We start with a nanobody that rests all three of its CDR loops against a mostly helical face of its target, a LuxR family transcriptional regulator from Phascolarctobacterium succinatutens. The complexes we look at are computer models, so every binding outcome is a prediction rather than a measurement.

Here is the target: MEKAIEKKLESVDPDSYQMFIDNLATLTPKEEDIFNLYVQGCSTKDIISQLGITENTLKYHNKNIYSKLGVKTRKELLQYIELMRNAEH

And here is the starting nanobody: QVQLVESGGGLVRTGGSLRLSCAASGSISRINFFKWYRQAPGLQREWIATILRYSPPIYASSVEGRFTGSRENEETVYLYLNNLEPEDTAVYYCEVFIARERGFYWGQGTQVTVSS

The predicted pose of the binder on its target:
Amino acid sequence: MEKAIEKKLESVDPDSYQMFIDNLATLTPKEEDIFNLYVQGCSTKDIISQLGITENTLKYHNKNIYSKLGVKTRKELLQYIELMRNAEH
Amino acid sequence: QVQLVESGGGLVRTGGSLRLSCAASGSISRINFFKWYRQAPGLQREWIATILRYSPPIYASSVEGRFTGSRENEETVYLYLNNLEPEDTAVYYCEVFIARERGFYWGQGTQVTVSS
């Protein structure tokens, strides 16, 4: 039980999380919509369908989103998103 | 602090229409998106629509073609409910995501009751 709480803290450095949040302002309109669809819980297939873009176009946007937000993979992006879901509201 | 108020609910006949509003107020950072959910008695909340900033809204299949979301301005969105059926009876909630405020905020809901 304590390990799960400590794992959450160890998974994401607080300074990295704050940088991730701050860098959201650097997303283009298309990148912001894509990011928000990931927050909604959409898969890459859902995003392609909903936005009417190609898989290659999504790969291009994802690469830019990851770079801007300081993550390397979709898995890391989703980890930060999960932290936002678990924040008190 | 963020405050959300849903409004526009009421009693309508089957086949009728309503417009719901969601207004955010307070010291608000930029809102990333608005969502609409509903909850019928004894059921889990059901996602209905997400209103993005730039792309068209997305909808749950249960309401697609009948419900339309729109954004009035940075703080206010609407949900147009058309061709209402008794199964649409629920409390309708608005949720916003604000990354700088570290999460999601919900309103108190507005009741929609559809009579046969």
């Amino acid at each position: 039980m304590e390990k799960a709480i400590e794992k959450k803290l160890e998974s994401v450095d607080p300074d990295s999380y704050q940088m991730f949040i701050d860098n959201l302002a650097t997303l283009t309109p298309k990148e912001e919509d894509i990011f928000n669809l990931y927050v909604q819980g959409c898969s890459t297939k859902d995003i392609i369908s909903q936005l009417g873009i190609t898989e290659n176009t999504l790969k291009y946007h994802n690469k830019n989103i990851y770079s801007k937000l300081g993550v390397k993979t979709r898995k890391e992006l989703l980890q930060y998103i999960e932290l936002m879901r678990n924040a008190e509201h | 602090q963020v405050q959300l108020v849903e409004s526009g609910g009421g009693l309508v006949r089957t086949g009728g229409s309503l417009r719901l509003s969601c207004a955010a107020s307070g010291s608000i950072s930029r809102i990333n998106f608005f969502k609409w959910y509903r909850q019928a008695p004894g059921l889990q909340r059901e996602w209905i629509a997400t209103i993005l900033r730039y792309s068209p809204p997305i909808y749950a299949s249960s309401v697609e073609g009948r419900f339309t979301g729109s954004r009035e301005n940075e703080e206010t969105v609407y949900l147009y409910l058309n061709n209402l059926e008794p199964e649409d009876t629920a409390v309708y909630y608005c949720e916003v995501f604000i990354a700088r405020e570290r999460g999601f905020y919900w309103g108190q809901g507005t009741q929609v009751t559809v009579s046969s």

Numbering runs sequentially along each chain, with no antibody scheme. In CDR1, Arg30 forms a salt bridge with target Glu32, while Phe33 lies against target Asn36 and Val39. In CDR2, Tyr54 and Ser55 hydrogen-bond to target Asp33, and Thr50 to target Gln40, which also meets framework Trp47. CDR3 sets Phe97 and Phe104 on the target patch formed by Val39, Met84 and Arg85. We compare each mutant with its parent, the best design so far.

The first mutant combines Y54H, S55T and A99L, and it ranks better. In CDR3, Ala99 only grazed the target, whereas leucine reaches target Leu24, Glu32 and Phe35, plausibly filling a partly hydrophobic gap. His54 still hydrogen-bonds to target Asp33, though Thr55 lets go of it. The binder also shifts, loosening CDR1 from target Asn36 while Glu95 gains a salt bridge to target Arg85. We cannot divide the credit, and all three edits carry forward.

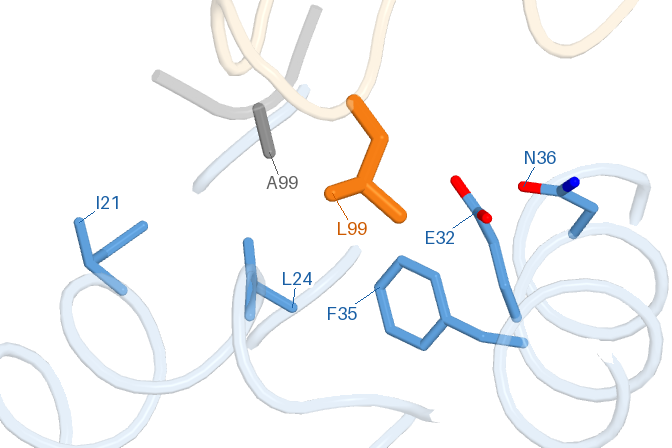
A99L is shown with the old side chain in gray, the new one in orange, and target residues including Leu24, Glu32 and Phe35 in blue. Only one of the repeated predictions is pictured each time, with dashes for its possible hydrogen bonds; the discussion ignores those that don't recur across predictions.

Next comes L52D in CDR2, which ranks worse. Leucine lay against target Leu37; aspartate leaves it and hydrogen-bonds to target Gln40, while the binder's Thr50 loses its own bond to that glutamine. Trading a hydrophobic contact for a charge that is costly to strip of water probably explains the drop.

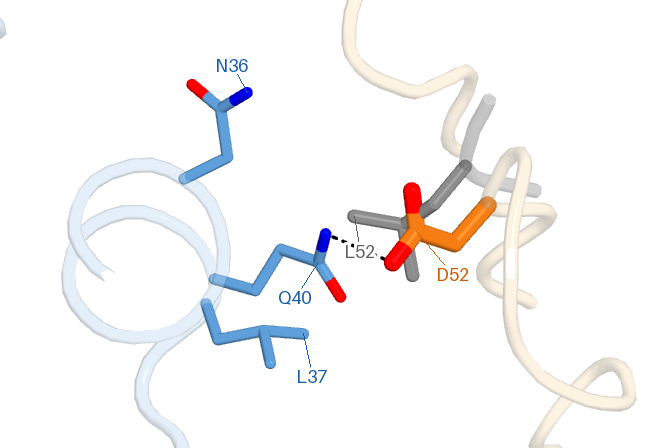
L52D appears beside target Asn36, Leu37 and Gln40.

With H54Y and L99I together, the mutant ranks far worse. In the parent, His54 bonds to target Asp33 and Leu99 sits against target Leu24, Glu32 and Phe35. The mutant cannot be placed reliably, so we have no new contacts to read. Tyrosine was accommodated in the starting design, which casts some suspicion on isoleucine's branching near the backbone, but neither edit is tested alone.

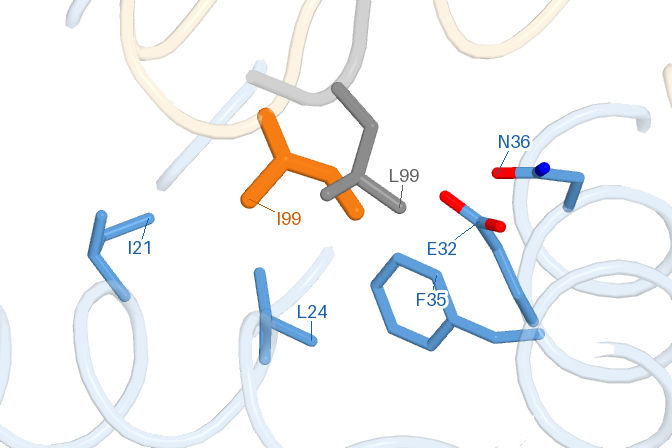
L99I is drawn among target Ile21, Leu24, Glu32, Phe35 and Asn36.

Back in CDR2, L52F ranks better. Where leucine met only target Leu37, the ring spans target Asn36, Leu37 and Gln40, and the binder's Ile58 now touches that glutamine too. Taken with the aspartate result, this suggests a site that prefers a broad nonpolar side chain. Phe52 joins the parent.

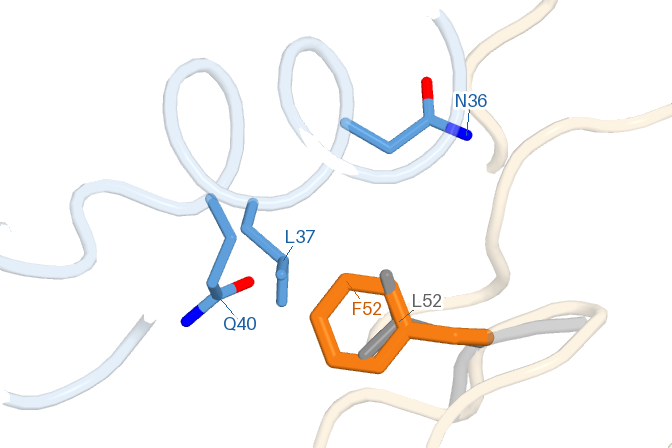
L52F appears beside target Asn36, Leu37 and Gln40.

Two CDR3 edits, F97W and L99N, give a mutant that ranks far worse. Phe97 was nestled against target Phe35, Val39 and Met84, with Leu99 sharing that phenylalanine, and now no dependable arrangement emerges. Tryptophan may be too bulky, or asparagine too polar for this greasy surface, or both.

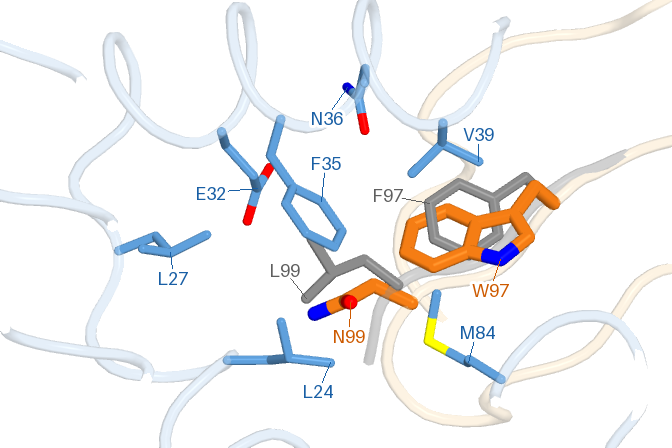
F97W and L99N are laid onto the parent's pose near target Leu24, Phe35, Val39 and Met84.

Now take T55M with E95Q, a pair that ranks far worse. Methionine engages target Asp33, Leu37, Gln50 and Leu51, where threonine only brushed the surface. But neutral Gln95 gives up the salt bridge to target Arg85, the binder moves, and His54 comes away from target Asp33. Either the missing charge or the longer side chain could be responsible. Notice that more contact at one position need not help the whole interface.

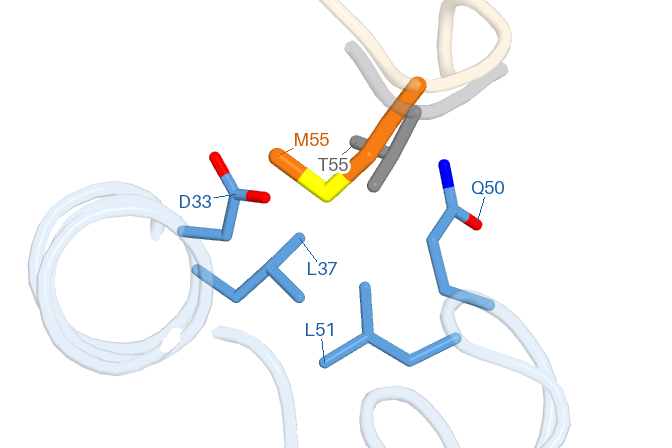
T55M is shown with target Asp33, Leu37, Gln50 and Leu51.

The mutant carrying I58Q and R102A ranks about level with the parent. In CDR2, Gln58 replaces isoleucine's packing against target Gln40 with a hydrogen bond and stays against target Gln50. In CDR3, Ala102 meets target Ile21 and Met84, as arginine did. Keeping the same partners fits the unchanged standing, and neither edit is kept.

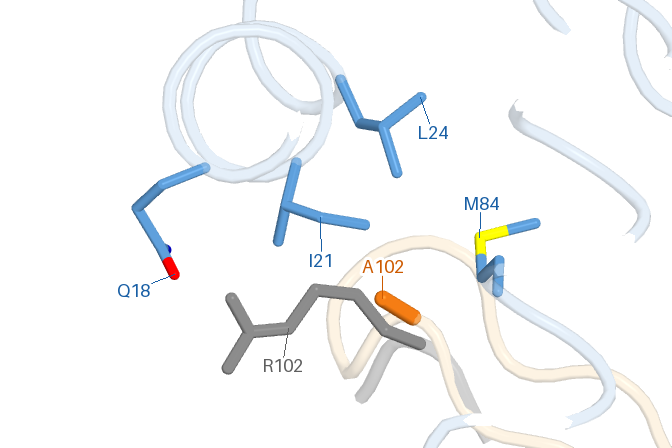
R102A is drawn with target Gln18, Ile21, Leu24 and Met84.

Putting in three aspartates, N32D, K35D and R102D, makes the design rank far worse. In the parent, Asn32 bonds to target Asn36, Lys35 lies on target Gln40, and Arg102 covers target Ile21 and Met84. You might expect an acid at binder position 35 to suit the nearby target Arg85, yet the model finds no convincing complex. Perhaps this much negative charge is unwelcome on a face that is already partly acidic and partly hydrophobic.

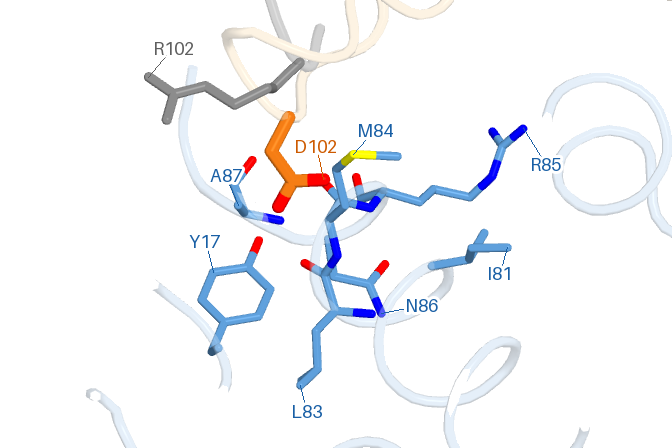
R102D is overlaid on the parent's pose, with target residues including Tyr17, Met84 and Arg85.

Within CDR3, the combination of F97R, R102I and F104D ranks far worse. Both phenylalanines covered target Val39 and Met84, and Arg102 leaned on that methionine as well. We get no trustworthy pose for the mutant. The likely cost is replacing two aromatic rings with charges over a hydrophobic patch, although the three edits cannot be separated.

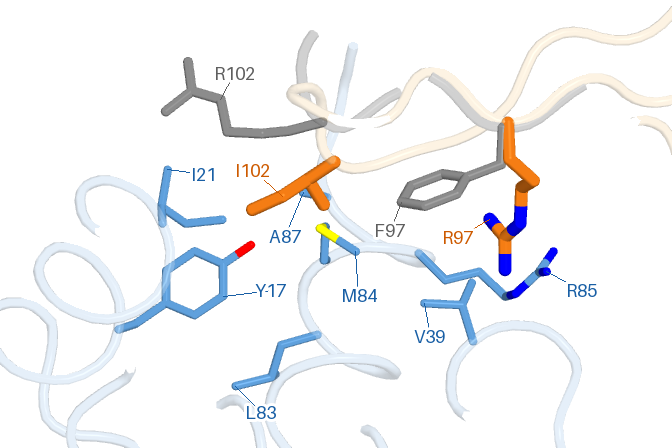
F97R and R102I are laid onto the parent's pose near target Ile21, Val39, Met84 and Arg85.

Pair I58M with G103A, and the mutant ranks better. Ile58 touched target Gln40 and Gln50; the longer, flexible methionine keeps the latter and reaches target Cys42, a reasonable nonpolar partner. Gly103 skimmed target His89, and alanine makes no lasting contact, though it might stiffen CDR3. Either could contribute, and both pass into the parent.

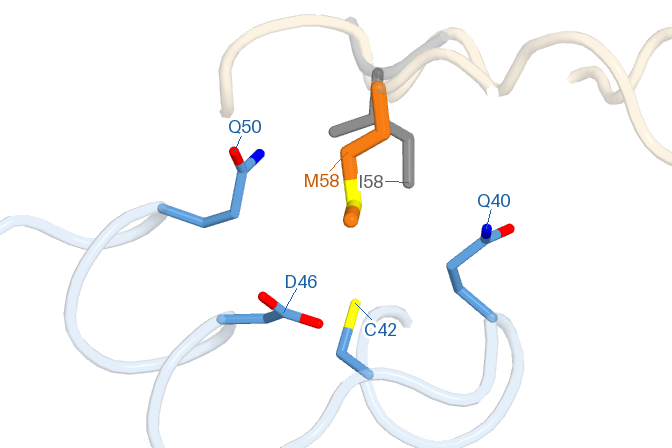
I58M is shown with target Gln40, Cys42, Asp46 and Gln50.

Our next mutant brings N32D, F33L and E101Q, and ranks better. In CDR1, Asp32 preserves the hydrogen bond to target Asn36, and Leu33 covers target Asn36 and Val39 as phenylalanine did. Binder position 101 has no steady partner before or after. Elsewhere, Thr55 settles against target Gln50 and Ala103 against target His89, while Lys35 leaves target Gln40 and Phe52 leaves target Asn36. These exchanges do not clearly explain the gain. We keep all three edits, and learn that Asp32, part of the earlier aspartate trio, is acceptable in this setting.

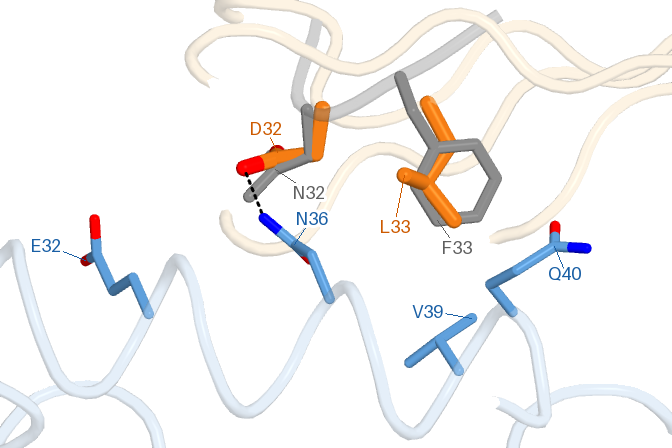
F33L and N32D appear with target Glu32, Asn36, Val39 and Gln40.

On its own, F97G ranks far worse. Glycine removes the ring that lay against target Phe35, Val39 and Met84, and the binder no longer finds a well-defined position. Here we can assign the loss to one residue. It probably reflects an emptied hydrophobic contact, perhaps with a floppier loop as well.

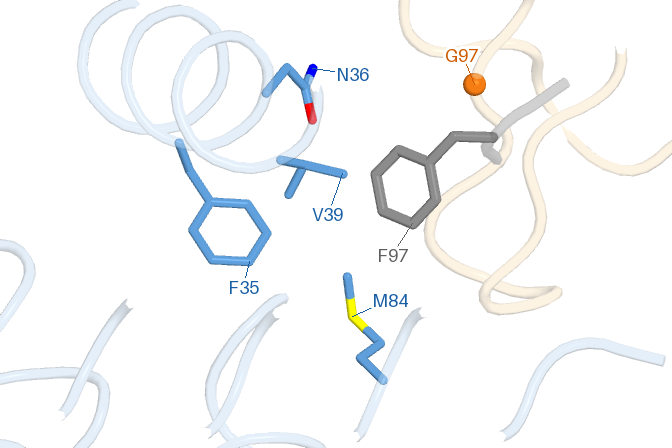
F97G is drawn with target Phe35, Asn36, Val39 and Met84.

When D32N, F97I and F104Y arrive together, the design ranks far worse. The parent's Asp32 bonds to target Asn36 and its two rings share target Val39 and Met84; the mutant's placement is too uncertain to compare. Asn32 served in earlier parents, so the CDR3 edits are likelier causes. Isoleucine lacks the ring's reach, and tyrosine adds a hydroxyl that may have no partner.

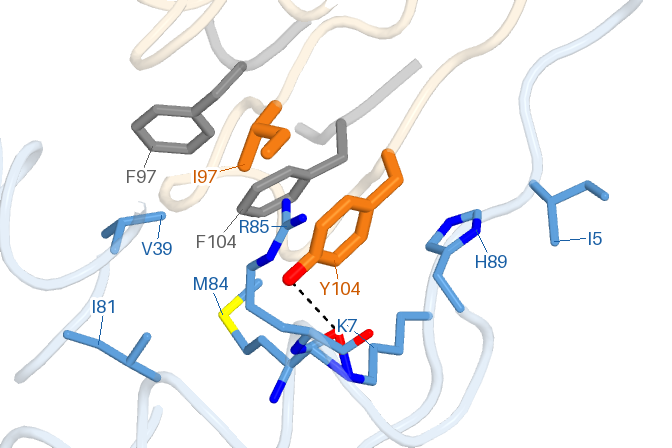
F104Y and F97I are overlaid on the parent's pose near target Val39, Met84, Arg85 and His89.

In CDR2, P56K leaves the ranking essentially unchanged. Proline hydrogen-bonds to target Gln50 through its backbone, and lysine does the same, which may be why the side chain matters little. A new backbone bond from the binder's Phe104 to target His89 brings no evident benefit, and the parent keeps proline.

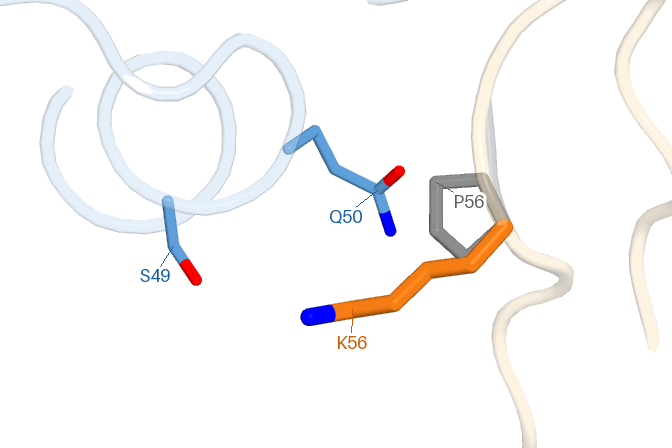
P56K is shown beside target Ser49 and Gln50.

The mutant with K35Y and E95Q ranks worse. Tyrosine removes the binder's positive charge near target Arg85 but makes only glancing contact, and Gln95 cannot keep the salt bridge to that arginine. Trp47 also loses target Gln40, and Met58 loses target Gln50. Both mutants containing E95Q fall behind, which suggests that the salt bridge matters, though neither isolates it.

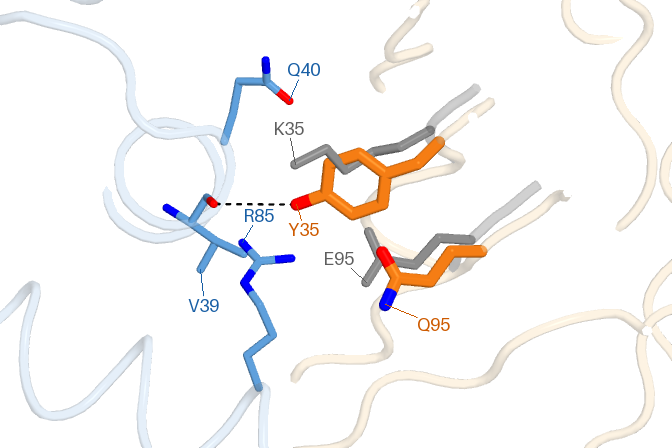
K35Y and E95Q appear with target Val39, Gln40 and Arg85.

Then we have T50L in CDR2, which ranks far worse. Threonine both touched target Gln40 and hydrogen-bonded to it, while leucine, larger and without a hydroxyl, hardly engages it. The binder's Trp47 and Phe52 lose that glutamine too, and although Leu33 and Lys35 pick it up, they do not compensate. The small polar side chain seems to organize this part of the interface.

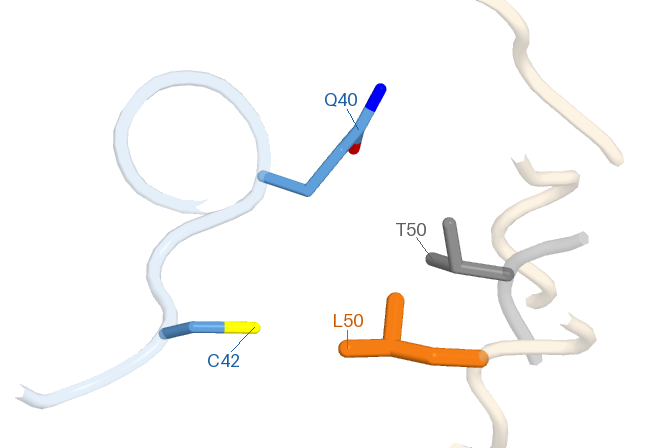
T50L is drawn beside target Gln40 and Cys42.

So the best design overall carries N32D, F33L, L52F, Y54H, S55T, I58M, A99L, E101Q and G103A. It ranks far better than the start, and its interface is predicted with confidence.

Here is its sequence: QVQLVESGGGLVRTGGSLRLSCAASGSISRIDLFKWYRQAPGLQREWIATIFRHTPPMYASSVEGRFTGSRENEETVYLYLNNLEPEDTAVYYCEVFILRQRAFYWGQGTQVTVSS

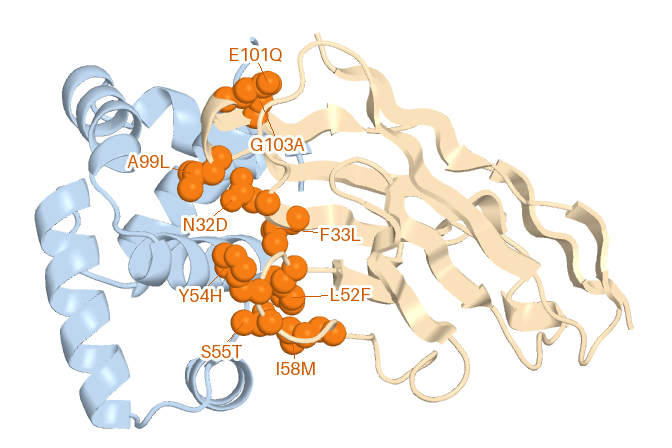
The whole final complex shows the target in pale blue, the binder in pale orange, and side chains that differ from the start as orange spheres.

What, then, does this target want from a binder? The predictions favor hydrophobic CDR3 side chains over target Phe35, Val39 and Met84: phenylalanine at 97, where the evidence is most direct, along with leucine at 99 and phenylalanine at 104. Around target Leu37 and Gln40, they favor an aromatic ring at binder position 52 and a small hydrogen-bonding threonine at 50, next to framework Trp47.

With less certainty, because the evidence comes from combined edits, they favor an acid at binder position 95 facing target Arg85, hydrogen-bonding side chains at 32 and 54 for target Asn36 and Asp33, and methionine at 58 reaching target Cys42. Binder positions 56 and 102 look more forgiving, at least of lysine and alanine respectively. The models argue against removing the ring at 97, putting an acid at 52 or placing leucine at 50, and they caution against neutralizing Glu95 or bringing polar and charged replacements to 97, 99 and 104.